# Designing a minibinder against Pseudonocardia GlcG

The target is the GlcG protein from Pseudonocardia.

Target sequence: MCNRFASVNAQPTEKEGLMNQSSALTVDLALQLVRSTLEIAAAETTGVAVVVVDSGGRVVSGARADGVGWVNWEVATRKAVAAATLGAPTHAVRAMASEDPVLAAAVDGVEQVLVVPGGFPVRAGDATVGGIGIAGGHYTQDQQIGEKALAAAASS

Starting binder sequence: SELEELIRKAEEFAERTENEELRKIARSLAEYLKELKDIVDEEPSSARDQQIAVILLLLAAGIEKMEELGFPDEDFAEFKSRVRRIIEELRQ

All structures and binding effects described here are computational predictions, not measurements.

## Step 1: Lys24Glu + Ser28Ala

Q: In the binder's second helix, Lys24 rests against target Pro101, while Ser28 hydrogen-bonds to target Asp100 and touches Val102. Suppose Lys24Glu + Ser28Ala were present. Would predicted binding be poorer?

A: Yes, far poorer, with no reliable bound structure. Alanine lacks serine's hydroxyl, and glutamate brings negative charge near Asp100, so either could be responsible. The starting design remains the template, the best design so far, on which the next mutations are made.

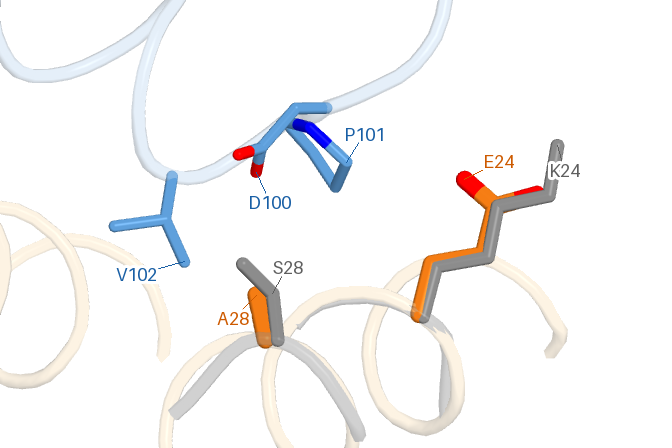
Lys24Glu + Ser28Ala overlaid on the template's pose near Asp100, Pro101 and Val102, with old side chains gray, new ones orange and target residues blue. In every panel, a dashed line is a polar contact in that particular model; some don't hold up in repeat predictions, and the text doesn't count them.

## Step 2: Ser46Trp + Ala47Lys

Q: In the binder's third helix, Ser46 grazes target Ala127 and Ala47 sits against target Asp126. True or false: Ser46Trp + Ala47Lys would favor predicted binding.

A: False; it strongly disfavors it, and the binder finds no convincing placement. Lysine might seem a natural partner for aspartate, but two much larger side chains may not fit here. Both mutations are dropped.

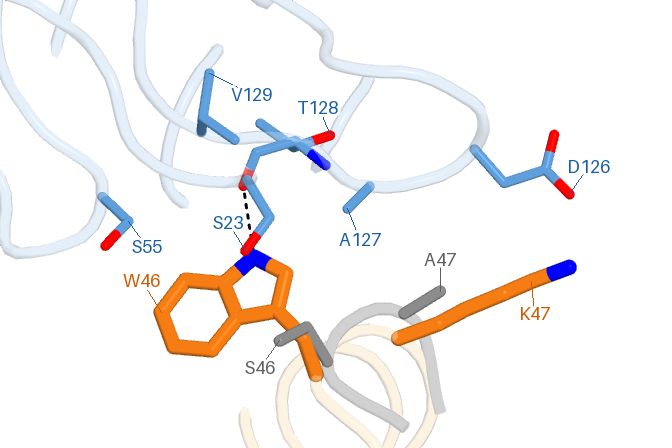
Ser46Trp + Ala47Lys beside target Asp126, Ala127 and Thr128.

## Step 3: Asp41Glu + Leu58Met

Q: Binder Asp41, in the second helix, has no lasting target contact. Leu58, in the third, lies against target Val102 and Leu103. Is Asp41Glu + Leu58Met predicted to be harmful or helpful?

A: Helpful, apparently, and this becomes the template. Glu41 still makes no lasting contact, while Met58 keeps Leu103 and exchanges Val102 for Ala106. Flexible, unbranched methionine may fit this nonpolar patch better, though the pairing prevents giving it sole credit.

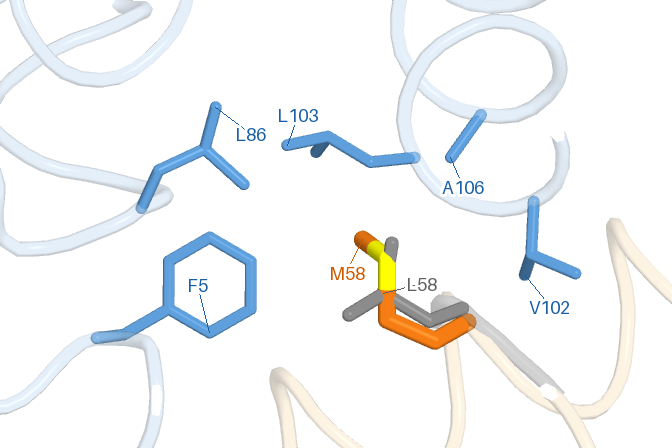
Leu58Met among target Val102, Leu103 and Ala106.

## Step 4: Glu31Arg + Tyr32Phe

Q: In the binder's second helix, Glu31 touches target Arg4. Tyr32 hydrogen-bonds to target Arg4 and Asp100 and nestles against both, as well as Val102. Suppose Glu31Arg + Tyr32Phe were present. Would this be a poorer binder in the model?

A: Yes, a much poorer one, with no dependable docking arrangement. Phenylalanine keeps the ring but lacks the hydrogen-bonding hydroxyl, and Arg31 may repel Arg4. The template stands.

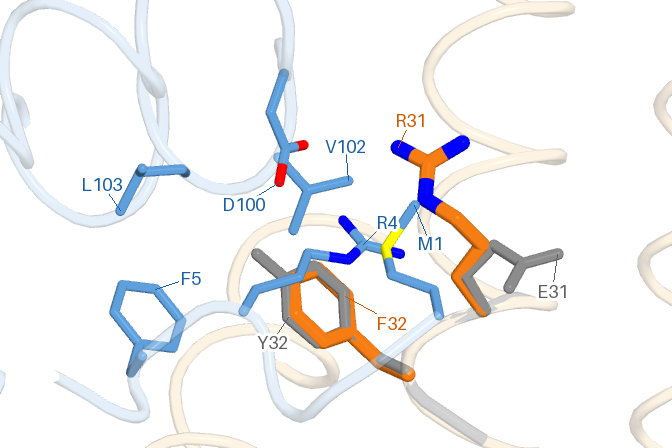
Glu31Arg + Tyr32Phe superimposed on the template's pose near target Arg4, Asp100 and Val102.

## Step 5: Ala47Ser + Leu57Arg

Q: In the binder's third helix, Ala47 contacts target Asp126 and Ala127, and Leu57 brushes target Leu86 and Ala106. True or false: relative to the template, Ala47Ser + Leu57Arg would favor computed binding.

A: False; it is about unchanged. Ser47 stays against Asp126 and hydrogen-bonds to its backbone, but loses Ala127. Arg57 only skims Thr85, Leu86 and Ala106. Serine is probably small enough to fit, and position 57 peripheral enough to accept a charge. Neither mutation is kept.

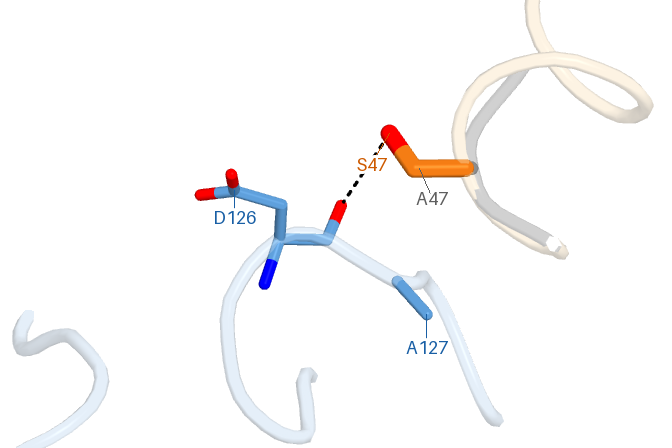
Ala47Ser next to target Asp126 and Ala127.

## Step 6: Gln50Asn + Val54Ile

Q: In the binder's third helix, Gln50 lies along target Thr128 and hydrogen-bonds to its backbone, while Val54 meets target Phe5 and Leu86. Is Gln50Asn + Val54Ile expected to harm or help binding?

A: It appears very harmful and is discarded. Asn50 keeps the hydrogen bond but loses the packing against Thr128, and Ile54 has the same partners as valine. The shorter amide and bulkier isoleucine may disturb a close fit, but the contacts hardly explain so large a drop.

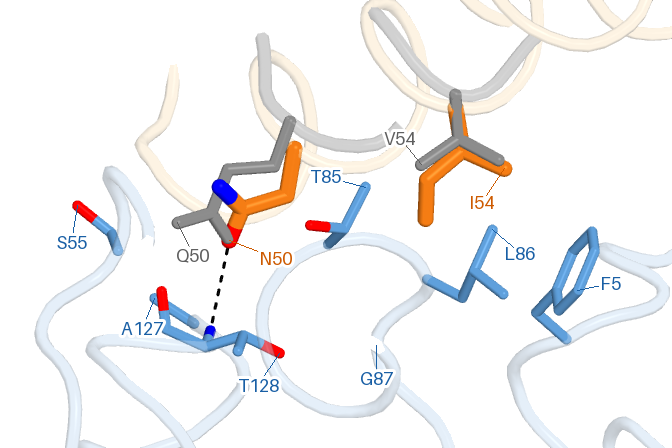
Gln50Asn + Val54Ile with target Phe5, Leu86 and Thr128.

## Step 7: Tyr32Val + Val54Gly

Q: Binder Tyr32 hydrogen-bonds to target Arg4 and Asp100 and touches Val102, while binder Val54 covers target Phe5 and Leu86. Suppose Tyr32Val + Val54Gly were present. Would modelled binding be poorer?

A: Yes, by a wide margin, and no trustworthy complex emerges. Valine has neither tyrosine's reach nor its hydroxyl. Glycine removes a side chain altogether and tends to destabilize helices. Both contact patches probably suffer, and the template is unchanged.

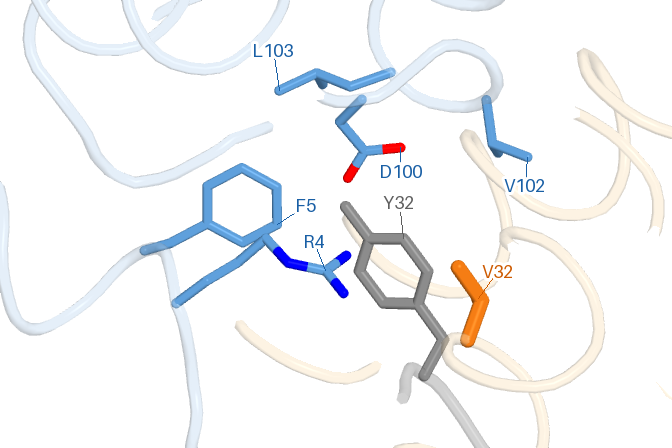
Tyr32Val facing target Arg4, Asp100 and Val102.

## Step 8: Glu31Met + Ile39Leu

Q: In the binder's second helix, Glu31 leans on target Arg4, and Ile39 has no consistent target contact. True or false: Glu31Met + Ile39Leu would favor predicted binding.

A: True, and this is the new template. Met31 still lies against Arg4, and Leu39 lightly touches target Asn3. Methionine may suit the hydrocarbon stem of arginine, and leucine generally favors helices more than isoleucine does. Yet binder Tyr32 stops packing against Arg4 and binder Glu35 loses its salt bridge to it, so the contacts leave the gain unexplained.

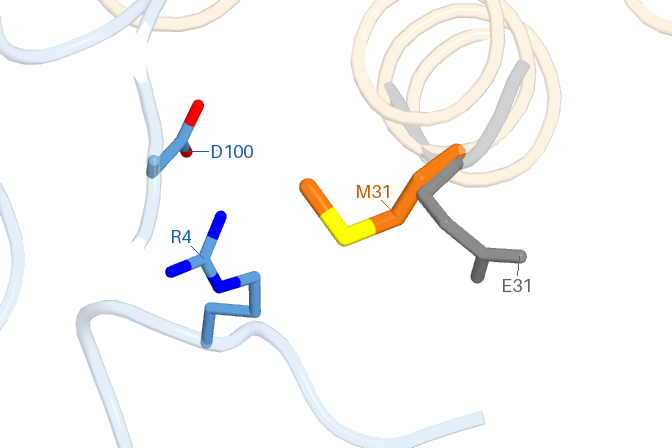
Glu31Met near target Arg4 and Asp100.

## Step 9: Gln50Asp + Lys65Pro

Q: In the binder's third helix, Gln50 touches target Thr128 and hydrogen-bonds to its backbone, and Lys65 rests on target Ala105. Is Gln50Asp + Lys65Pro harmful or helpful to computed binding?

A: Severely harmful, apparently, leaving the binder's position uncertain. Aspartate is shorter than glutamine and lacks its hydrogen-bond donor, while proline tends to break helices. Either could explain the loss, and neither is carried forward.

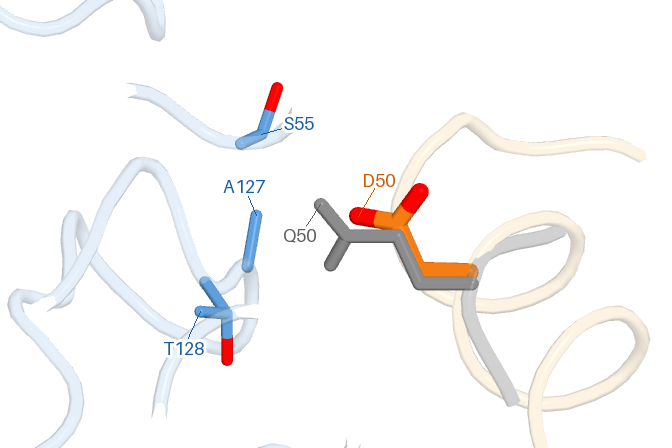
Gln50Asp overlaid on the template's pose beside target Ala127 and Thr128.

## Step 10: Ser28His + Ala61Val

Q: Binder Ser28 hydrogen-bonds to target Asp100 and touches Val102. Ala61, in the binder's third helix, faces target Ala105 and Ala106. Suppose Ser28His + Ala61Val were present. Would predicted binding be poorer?

A: Yes, poorer, so the template stays. His28 touches Asp100 and Pro101 but hydrogen-bonds to the backbone of Glu99 instead. Val61 keeps both alanine partners. Target Val102 gains contact with binder Met58 and loses binder Ile25, suggesting that the added bulk shifts the helices.

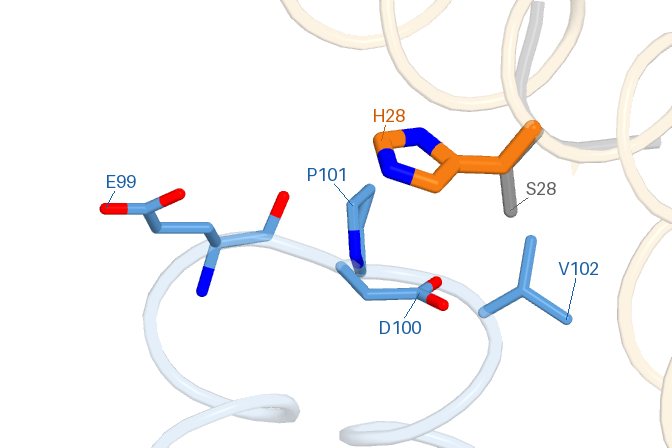
Ser28His alongside target Glu99, Asp100, Pro101 and Val102.

## Step 11: Leu29Met + Ala61Ile

Q: Leu29, in the binder's second helix, just reaches target Val102, and binder Ala61 sits against target Ala105 and Ala106. True or false: Leu29Met + Ala61Ile would favor modelled binding.

A: False; it disfavors it and is set aside. Met29 has no stable target contact, while Ile61 adds Val102 to its partners. Once again Val102 gains Met58 and loses Ile25. Both variants with this shift have a branched residue at 61, which hints at crowding there.

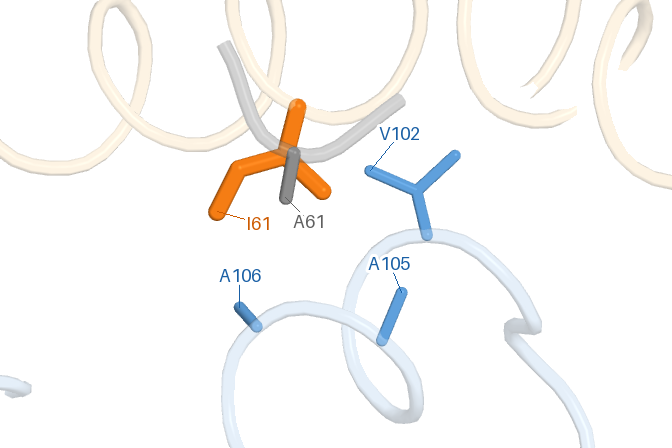
Ala61Ile with target Val102, Ala105 and Ala106.

## Step 12: Ala47Trp + Gln51Leu

Q: In the binder's third helix, Ala47 abuts target Asp126 and Gln51 makes glancing contact with target Asn3. Is Ala47Trp + Gln51Leu predicted to harm or help?

A: It appears to do great harm, with no credible binding mode. Tryptophan, like lysine earlier, may be too large for position 47, where serine is tolerated. Leucine also removes a polar partner for Asn3. The template is retained.

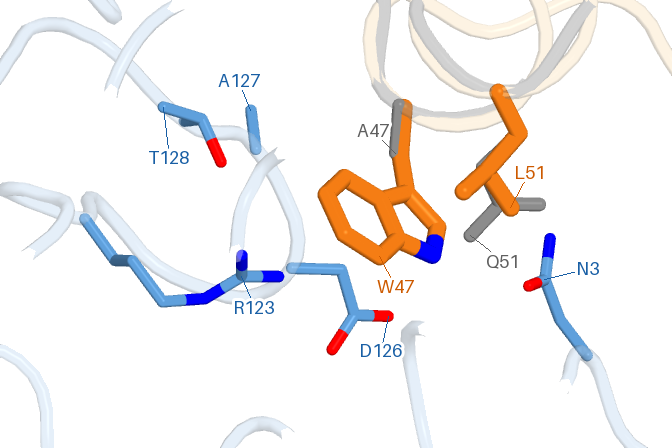
Ala47Trp + Gln51Leu superimposed on the template's pose near target Asn3 and Asp126.

## Step 13: Lys24Glu + Ala61Glu

Q: Binder Lys24 touches target Pro101, and binder Ala61 meets target Ala105 and Ala106. Suppose Lys24Glu + Ala61Glu were present. Would binding be expected to weaken?

A: Yes, greatly, and no clear bound arrangement remains. Glu61 would push a larger, charged group against a nonpolar surface. Lys24Glu also features in the large loss of step 1, but is never tested alone. Both are rejected.

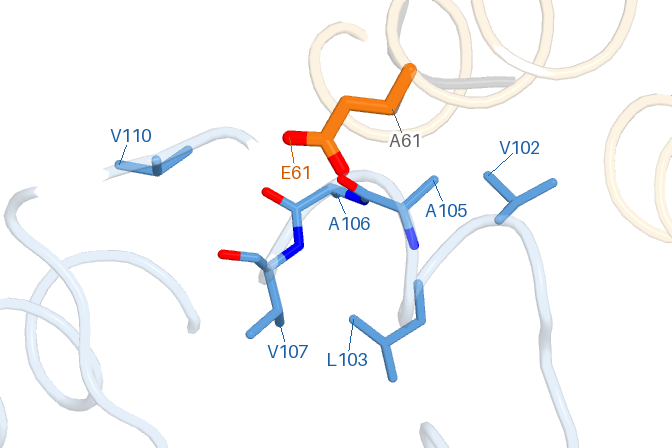
Ala61Glu overlaid on the template's pose near target Val102, Ala105 and Ala106.

## Step 14: Ser46Ile + Ile55Val

Q: In the binder's third helix, Ser46 only brushes target Ala127, and Ile55 has no regular target contact. True or false: Ser46Ile + Ile55Val would favor computed binding.

A: True, and both enter the template. Ile46 settles against Ala127, while Val55 still has no regular contact. A medium-sized nonpolar side chain plausibly fills a gap that tryptophan may overfill, although Val55 could contribute through the binder's own packing.

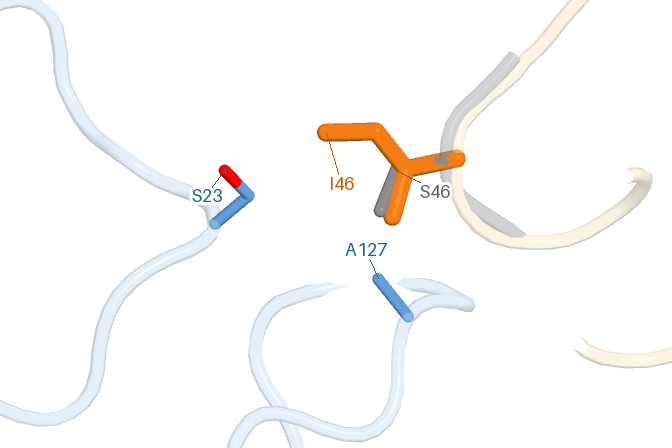
Ser46Ile near target Ser23 and Ala127.

## Step 15: Val54Asn + Met58Phe

Q: Binder Val54 contacts target Phe5 and Leu86, and binder Met58 contacts target Leu103 and Ala106. Is Val54Asn + Met58Phe harmful or helpful to predicted binding?

A: Neither, apparently, so the template stays. Asn54 loses Phe5 but still touches Leu86 and hydrogen-bonds to its backbone. Phe58 adds Leu86 to methionine's partners. Elsewhere, binder Leu29 closes on target Val102 and binder Lys65 leaves target Ala105. The gains and losses may cancel.

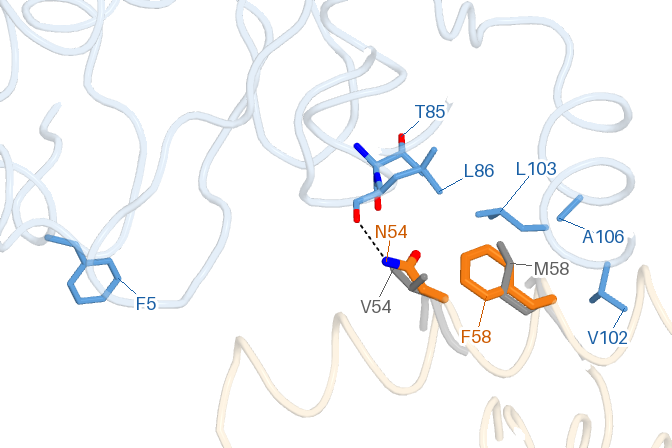
Val54Asn + Met58Phe among target Phe5, Leu86, Leu103 and Ala106.

## The best design

The best design comes from step 14 and carries Glu31Met + Ile39Leu + Asp41Glu + Ser46Ile + Ile55Val + Leu58Met. It is predicted to bind far better than the starting design, with a confidently modelled interface.

Final binder sequence: SELEELIRKAEEFAERTENEELRKIARSLAMYLKELKDLVEEEPSIARDQQIAVVLLMLAAGIEKMEELGFPDEDFAEFKSRVRRIIEELRQ

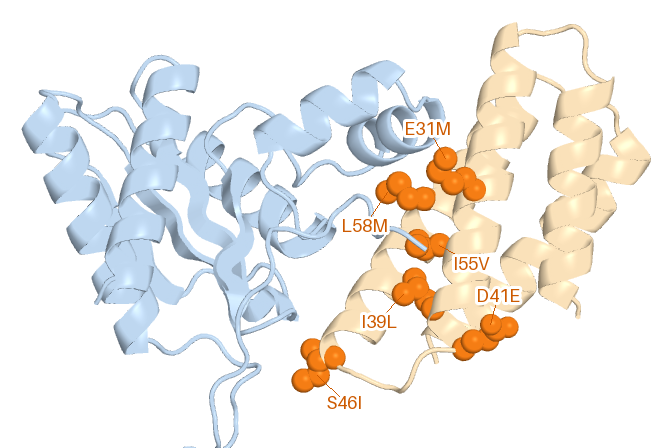
The whole final complex, with the target pale blue, the binder pale orange and side chains that differ from the start as orange spheres.

## What this target wants from a binder

The predictions favor an interface carried by the binder's second and third helices. Because mutations come in pairs, preferences at single positions are inferences.

In the second helix, they favor keeping Lys24 and Ile25 against target Pro101, with hydroxyl groups at Ser28 and Tyr32 to hydrogen-bond to target Asp100. Tyr32 also bonds to target Arg4, beside which Met31 fits.

In the third helix, they favor medium-sized, nonpolar Ile46 at target Ala127, a small residue at 47 against Asp126, and glutamine's reach at 50 for Thr128. Gln51 supplies a hydrogen bond to target Asn3. Val54 and Met58 cover the target's nonpolar Phe5, Leu86, Leu103 and Ala106, though asparagine and phenylalanine together do about as well. Small Ala61 suits target Ala105 and Ala106, with Lys65 alongside.

The predictions argue against losing the hydroxyl at 28 or 32, shortening Gln50, enlarging Ala61, or placing tryptophan at 46 or a large side chain at 47. Glutamate at 24, arginine at 31, and glycine or proline within the third helix also appear only in designs predicted to bind far worse.